The antibody covered a patch of a Vibrio regulatory protein made up of a short loop, the helix that follows it and part of the N-terminal helix. Hydrophobic side chains lay within this patch, with charged and polar groups around them.

Target sequence, possibly one domain of the protein: MEKIIDELGGSNIAKACSVTPKAVSKWKAKNCLPRTVITGESDYAEKIEALSESKFSTELLISLTKEQLNSTAINRAA

Starting antibody Fv: VH: QVQLLQSGAELVRPGSSVKISCKASGYTFTSYTMHWVKQRPGQGLEWIGQIKARSGNTHYNGNFRDKATLTADKSSSTAYMHLSSLTSEDSAVYFCARWDSSKMAFDYWGQGTLVTVSA VL: DIQMTQSPASLSVSVGETVTITCRASENILNLLIWYQQKQGKSPQLLVYARGRLADGVPSRFSGSGSGTQYSLKINSLQSEDFGSYYCQHSFSLPFTFGAGTKLEIK

Structure prediction before any mutation:
């Protein structure tokens, strides 16, 4: 997730998603989007896909978020 | 029993165009993205582009942006690729392939369509 | 665009041998690495996805591994039906790109 945010630009993502730059900085630090992209409560993944002109798909962004959240949960259990 | 059935081999002259079809069956055509891949002997596989069957939205490899045009007919569950201004470099086997978003991979491929561009 | 460097270009091996095919991406593809098998005159078939998950019906003698930029396909106890060409692909970003292929031939 961090790699994609660096390529597209955090300010551009903040504008596209209608969120603060601080929120995008939090996504970068966590290396994932909010869980709301998985539940469908937000459309951030779709907006980032559109910003990238389909270079990075919604499915990719959701998959990276799921993998990061699962990896974080496994590390805490350790 | 997912099947992608492509149109038959084409023998064409330089400067002409060709339209290849890919008829889908055994699944909901509009729920998937169809992709196209070129294979030349000694060149391997090259991704041409994709079309979202539901919306008609496309994305092309930059190498094919002025060569290929992708369309889809939802009523016949058929994807099409139009290749224009043909040269010998366009002689290849062309595949359609279904994108499976859960696998992030092409899970089913058409049988291929041989295009031969000959003076 | 991400370049996929696949090696070796060809192998001549006997049934029962173990082979390893490698694929290097020019940048991190986050385990979004796919392997296809293509038999002569046929279309490619999905073999491995997400680096190491076997497609339905693929025998356990196939395994995928790697991370970051370095990935491998291993075939244990090669069978006669395993001869053909193998291609890696990344699915991290558009455009998708493939390795140049590995032709696996009977010795």
């Amino acid at each position: 997730m961090e790699k994609i945010i660096d390529e597209l630009g955090g300010s551009n993502i903040a504008k596209a998603c209608s969120v603060t730059p601080k929120a995008v900085s939090k996504w970068k630090a966590k290396n994932c989007l909010p869980r709301t992209v998985i539940t469908g409560e937000s459309d951030y993944a779709e907006k980032i896909e559109a910003l990238s002109e389909s270079k990075f798909s919604t499915e990719l962004l959701i998959s990276l978020t799921k993998e990061q959240l699962n990896s974080t949960a496994i590390n805490r259990a350790a | 029993q997912v099947q992608l059935l492509q149109s038959g081999a084409e023998l064409v002259r330089p400067g002409s165009s060709v339209k290849i079809s890919c008829k889908a069956s055994g699944y909901t055509f509009t729920s998937y993205t169809m992709h196209w891949v070129k294979q030349r002997p000694g060149q391997g596989l090259e991704w041409i582009g994709q079309i979202k069957a539901r919306s008609g939205n496309t994305h092309y490899n930059g190498n094919f942006r002025d060569k290929a045009t992708l369309t889809a007919d939802k009523s016949s569950s058929t994807a099409y690729m139009h290749l224009s201004s043909l040269t010998s470099e366009d002689s290849a086997v062309y595949f359609c392939a279904r994108w499976d978003s859960s696998k992030m991979a092409f899970d089913y491929w058409g049988q291929g369509t041989l295009v031969t561009v000959s003076a | 665009d991400i370049q996929m460097t696949q090696s070796p270009a060809s192998l001549s091996v006997s049934v029962g041998e173990t082979v390893t095919i490698t694929c290097r991406a020019s940048e991190n593809i986050l385990n979004l690495l796919i392997w296809y098998q293509q038999k002569q005159g046929k279309s490619p078939q999905l073999l491995v996805y997400a680096r190491g998950r076997l497609a339905d019906g693929v025998p356990s003698r196939f395994s995928g591994s790697g991370s970051g930029t370095q990935y491998s396909l291993k075939i244990n106890s090669l069978q006669s039906e395993d001869f053909g060409s193998y291609y890696c692909q990344h699915s991290f970003s558009l455009p998708f790109t493939f390795g140049a292929g590995t032709k696996l031939e009977i010795k």

HC and LC mark the antibody's heavy and light chains, numbered sequentially rather than by an antibody scheme. All structures here were modeled, so every effect on binding is a prediction and not a measurement.

At the start, LC Phe92 rested against target Lys3, Ile4, Phe56 and Leu60, while LC Ser93, LC Leu94 and HC His59 met the target loop. HC Ser101, HC Met104 and LC Leu30 lay along the following helix, and HC Lys52 and LC Glu27 formed salt bridges. Each design was built on and compared with the reference, meaning the best design up to that point.

## Design 1: HC M104Y

HC M104Y was predicted to diminish binding greatly. The methionine, in CDR-H3, had packed against target Leu60, and with tyrosine the complex could not be modeled reliably. A rigid ring may have fitted poorly where a flexible chain had followed the helix surface. The starting antibody remained the reference.

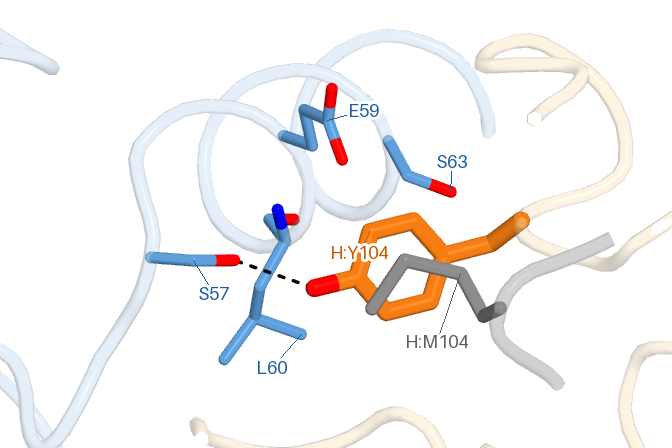
HC M104Y is shown near target Glu59, Leu60 and Ser63, with the old side chain gray, the new one orange and target residues blue. These views use one predicted model apiece and draw its polar contacts as dashes; the discussion ignores those that don't recur across predictions.

## Design 2: LC L94V

With LC L94V, predicted affinity was essentially unchanged, and the change was not kept. This CDR-L3 residue retained its backbone-to-backbone hydrogen bond with target Lys55, which plausibly explains why a shorter side chain was tolerated. HC Met104 also gained contact with target Glu59, without evident benefit.

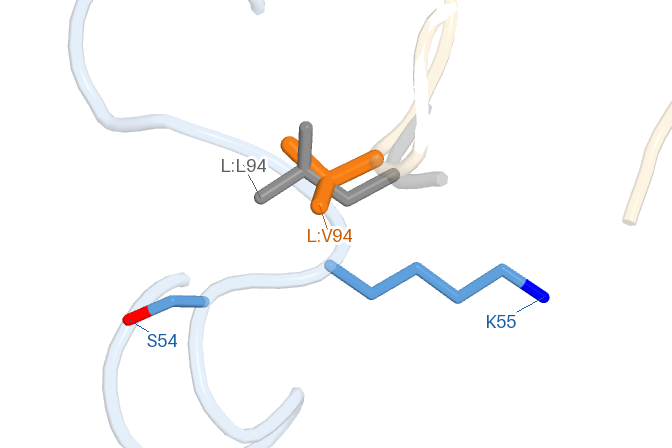
LC L94V is shown beside target Ser54 and Lys55.

## Design 3: HC M104L/LC S93Y

HC M104L/LC S93Y was computed to be strongly unfavorable. HC Met104 had covered target Leu60, and LC Ser93 had sat against target Lys55 and Phe56. No dependable binding arrangement emerged, so either leucine's branching or tyrosine's bulk could have been responsible.

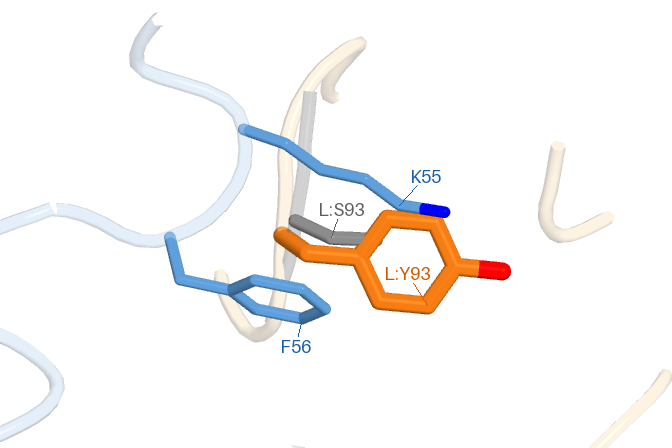
LC S93Y is shown with target Lys55 and Phe56.

## Design 4: HC K52R

Predicted affinity fell sharply with HC K52R. The CDR-H2 lysine had formed a salt bridge with target Glu49, whereas the variant had no well-defined position on the target. Arginine preserves the charge, so its larger, flatter end group may have been the difficulty, but the contacts did not explain the loss.

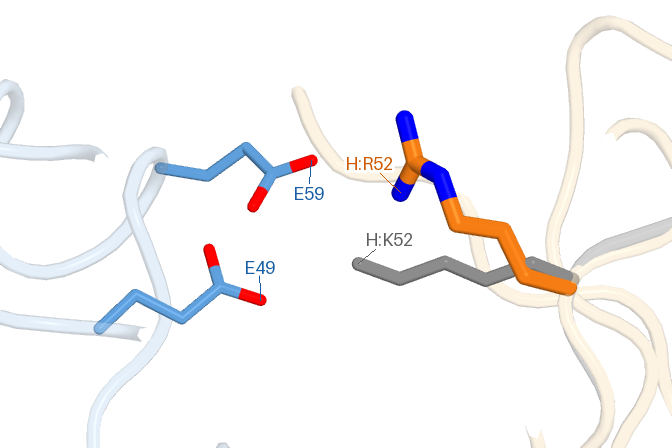
HC K52R is overlaid on the reference pose, near target Glu49 and Glu59.

## Design 5: LC L30F/S93P

LC L30F/S93P was predicted to diminish binding severely. LC Leu30 had made a hydrophobic contact with target Leu64, and LC Ser93 had lain against the target loop. Phenylalanine adds bulk, while proline restricts the backbone and removes its amide hydrogen. The modeled complex was too uncertain to tell which mattered.

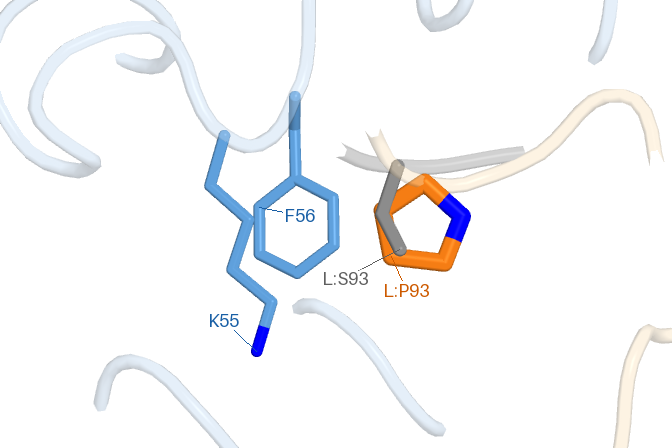
LC S93P appears next to target Lys55 and Phe56.

## Design 6: LC L30F/L94M

For LC L30F/L94M, predicted affinity fell steeply. The two leucines had supplied packing against target Leu64 and the backbone bond to target Lys55, and their replacements could not be placed reliably. A second loss involving LC L30F cast suspicion on that ring, although it was never tested alone.

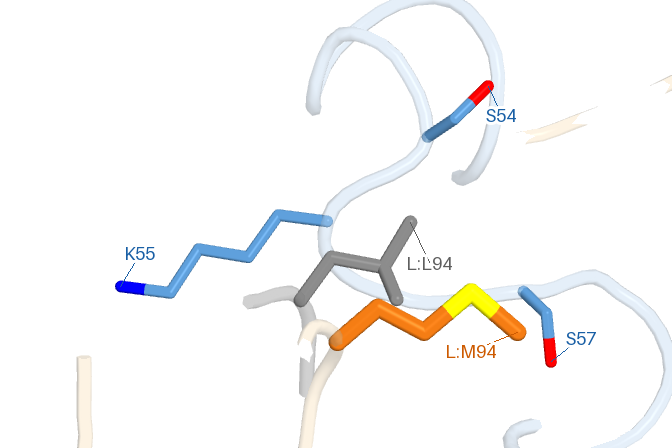
LC L94M is drawn with target Ser54, Lys55 and Ser57.

## Design 7: HC K52N/LC S93N

The pair HC K52N/LC S93N was computed to be highly unfavorable. It removed the charge facing target Glu49 and put a larger polar group beside target Lys55 and Phe56. Without a trustworthy model of the complex, neither asparagine could be singled out.

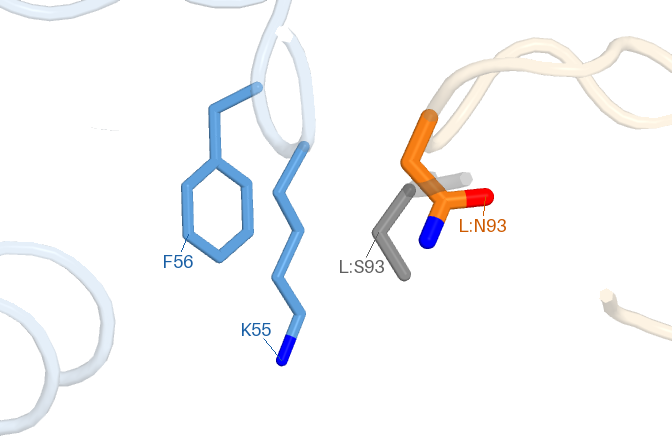
LC S93N is shown alongside target Lys55 and Phe56.

## Design 8: LC L32W/L94Y

LC L32W/L94Y brought a large fall in predicted affinity. LC Leu32 had only grazed target Leu60, while LC Leu94 had bonded to the target backbone at Lys55. One or both aromatic rings may have exceeded the available room, though no clear bound structure emerged to show this.

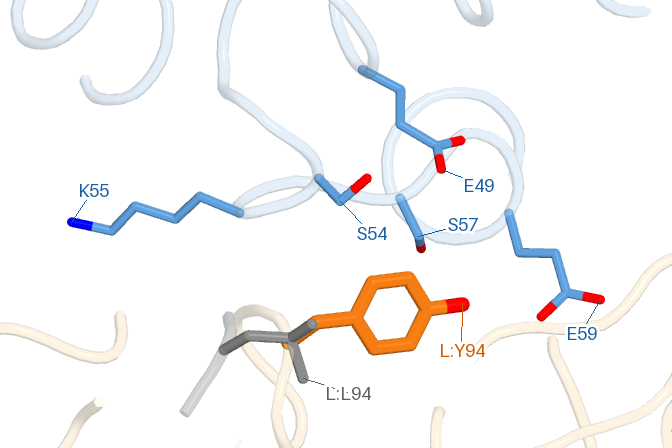
LC L94Y is shown among target Glu49, Ser54, Lys55, Ser57 and Glu59.

## Design 9: LC E27N/L94I

LC E27N/L94I was predicted to diminish binding markedly. LC Glu27, in CDR-L1, had formed a salt bridge with target Lys3, which neutral asparagine cannot reproduce. Isoleucine could in principle have kept the backbone bond to target Lys55, but the antibody's placement was too doubtful to check.

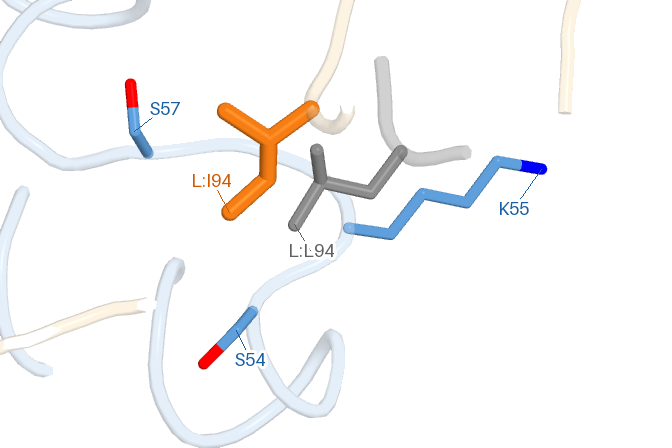
LC L94I appears with target Ser54, Lys55 and Ser57.

## Design 10: LC E27V/L94I

With LC E27V/L94I, predicted affinity fell far below that of the reference. Valine also removed the charge opposite target Lys3, and again no convincing complex formed. Since LC position 94 had tolerated valine, a close relative of isoleucine, the missing salt bridge seemed the likelier cause, though the shared L94I could not be cleared.

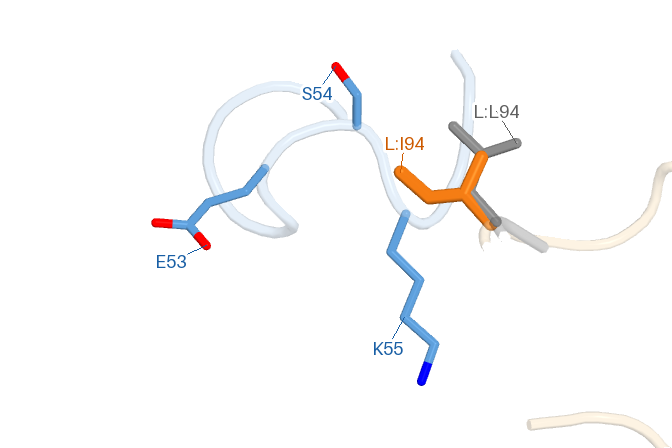
LC L94I is drawn near target Glu53, Ser54 and Lys55.

## Design 11: LC E27Y/N28Y

LC E27Y/N28Y was computed to be very unfavorable, leaving the starting antibody as the reference. Two bulky rings replaced the glutamate paired with target Lys3 and an asparagine that had brushed the same lysine. Their contacts could not be established, but the result was consistent with a need for negative charge here.

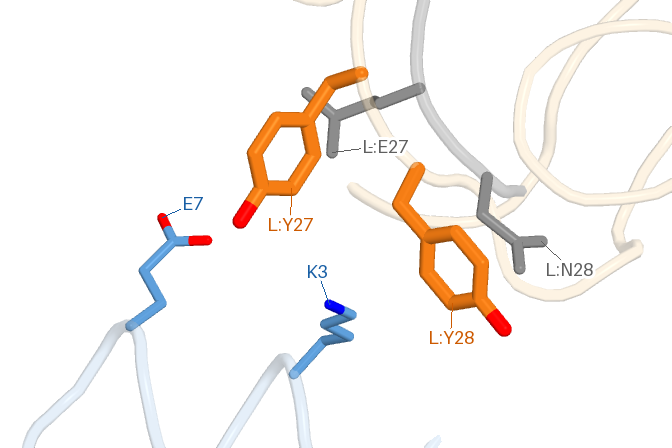
LC E27Y/N28Y is shown with target Lys3 and Glu7.

## Design 12: LC L94H

LC L94H was predicted to boost binding, and this design became the reference. Histidine kept the backbone bond to target Lys55 and added a hydrogen bond to the backbone of target Ser54. Its polar ring probably suited the exposed loop backbone, to which a leucine side chain cannot hydrogen-bond. The salt bridge from HC Lys52 to target Glu49 disappeared, suggesting that it was dispensable.

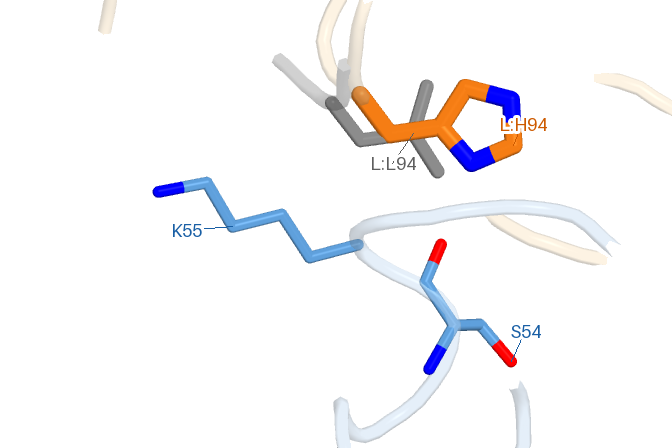
LC L94H is shown beside target Ser54 and Lys55.

## Design 13: LC F92Y/S93Q

LC F92Y/S93Q left predicted affinity about level and was not carried forward. Tyrosine preserved the packing against target Lys3, Ile4, Phe56 and Leu60 and added a hydrogen bond to that lysine. Glutamine touched target Lys55 and Phe56 as serine had. The new bond may have been worth little in competition with water, or the changes may have offset each other.

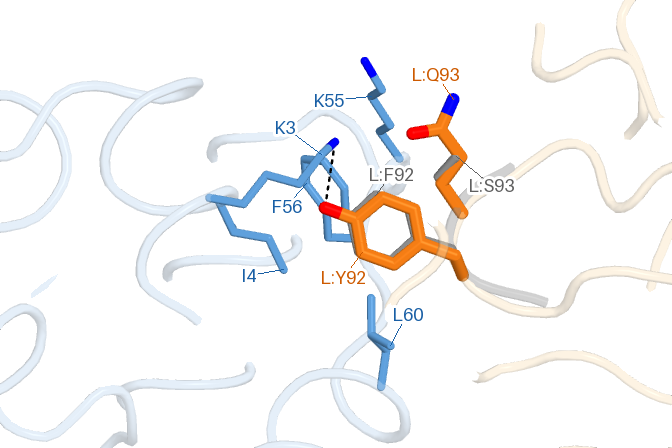
LC F92Y/S93Q is drawn with target Lys3, Ile4, Lys55, Phe56 and Leu60.

## Design 14: HC H59E/LC F92L

Predicted affinity fell heavily with HC H59E/LC F92L, and both changes were dropped. HC His59 had leaned on target Ser54, and LC Phe92 had spanned the hydrophobic cluster of target Ile4, Phe56 and Leu60. Leucine may have covered that cluster poorly, or glutamate's charge may have been unwelcome by the loop. The variant gave no reliable structure to distinguish these explanations.

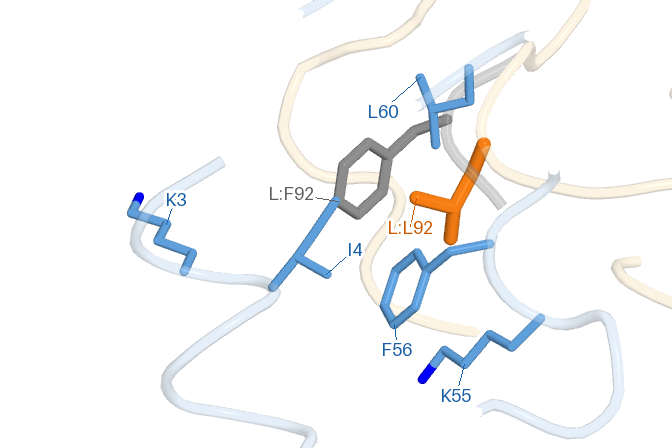
LC F92L appears among target Lys3, Ile4, Lys55, Phe56 and Leu60.

## Design 15: HC S55N/LC L32Y

HC S55N/LC L32Y was computed to be favorable, and both changes entered the reference. LC Leu32 had scarcely reached target Leu60 and Leu64. Tyrosine packed against both and against target Ser63, and it hydrogen-bonded to that serine and to the backbone of target Leu64. HC position 55 made no lasting target contact before or after, so the tyrosine was the more plausible contributor, although no design isolated it.

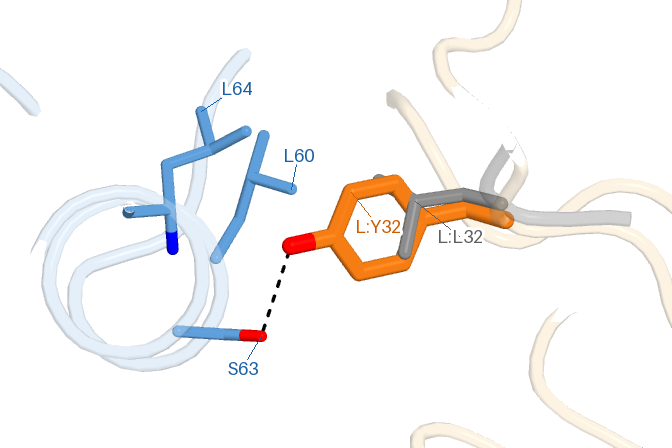
LC L32Y is shown with target Leu60, Ser63 and Leu64.

## Design 16: HC S102D/LC F92Y

Predicted affinity rose with HC S102D/LC F92Y, and both changes were kept. HC Ser102 had lacked a consistent contact, whereas aspartate lightly touched target Lys66, perhaps adding electrostatic attraction. LC Tyr92 stayed against target Ile4, Phe56 and Leu60 but lost the packing on target Lys3. These small shifts did not establish which change produced the gain.

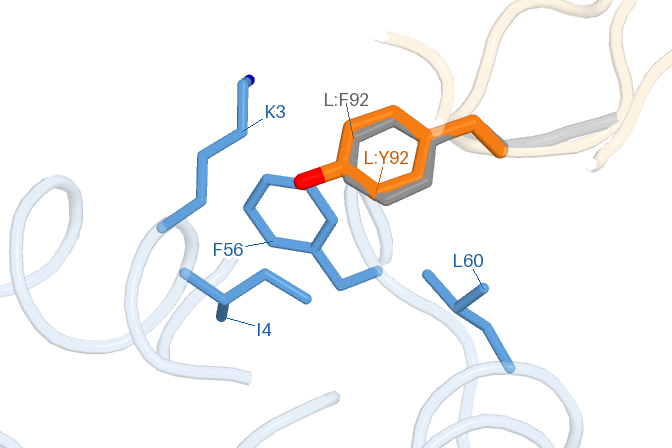
LC F92Y is drawn beside target Lys3, Ile4, Phe56 and Leu60.

## The resulting antibody

Design 16 was the best overall, carrying HC S55N/S102D and LC L32Y/F92Y/L94H. Its predicted affinity was far above that of the starting antibody, and its interface was modeled with confidence.

Final sequence: VH: QVQLLQSGAELVRPGSSVKISCKASGYTFTSYTMHWVKQRPGQGLEWIGQIKARNGNTHYNGNFRDKATLTADKSSSTAYMHLSSLTSEDSAVYFCARWDSDKMAFDYWGQGTLVTVSA VL: DIQMTQSPASLSVSVGETVTITCRASENILNYLIWYQQKQGKSPQLLVYARGRLADGVPSRFSGSGSGTQYSLKINSLQSEDFGSYYCQHSYSHPFTFGAGTKLEIK

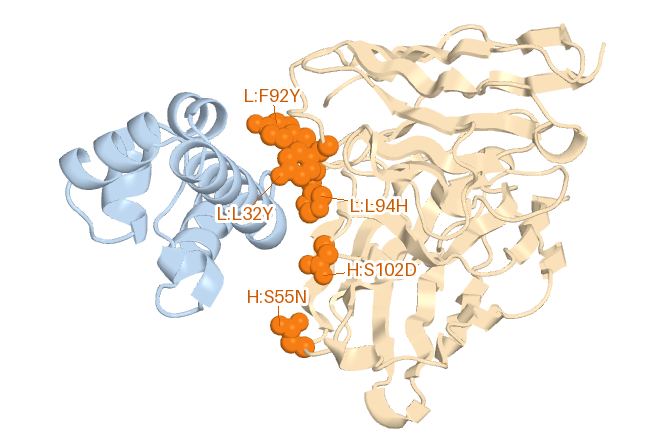
The whole final complex is shown with the target pale blue, the antibody pale orange and side chains that differ from the start as orange spheres.

## What the predictions favored

On the target's hydrophobic surface, the predictions favored phenylalanine or tyrosine at LC 92, over target Ile4, Phe56 and Leu60. Along the helix they favored tyrosine at LC 32, combining packing with hydrogen bonds at target Ser63 and Leu64, and flexible methionine at HC 104, across target Glu59, Leu60 and Ser63. In the final model, target Glu59 also took a hydrogen bond from HC Trp99 and touched HC Ser101.

At the target loop, the clearest preference was histidine at LC 94, bonding to the backbone of target Ser54 and Lys55, with LC Ser93 and HC His59 packed alongside. At the edges, the favored design placed acidic residues opposite lysines: LC Glu27 at target Lys3 and, more tentatively, HC Asp102 near target Lys66.

The predictions argued directly against HC M104Y and HC K52R. They also cautioned against removing the charge at LC 27 or the ring at LC 92, and against phenylalanine at LC 30, tryptophan at LC 32, or tyrosine, proline or asparagine at LC 93, although those warnings rested only on paired changes.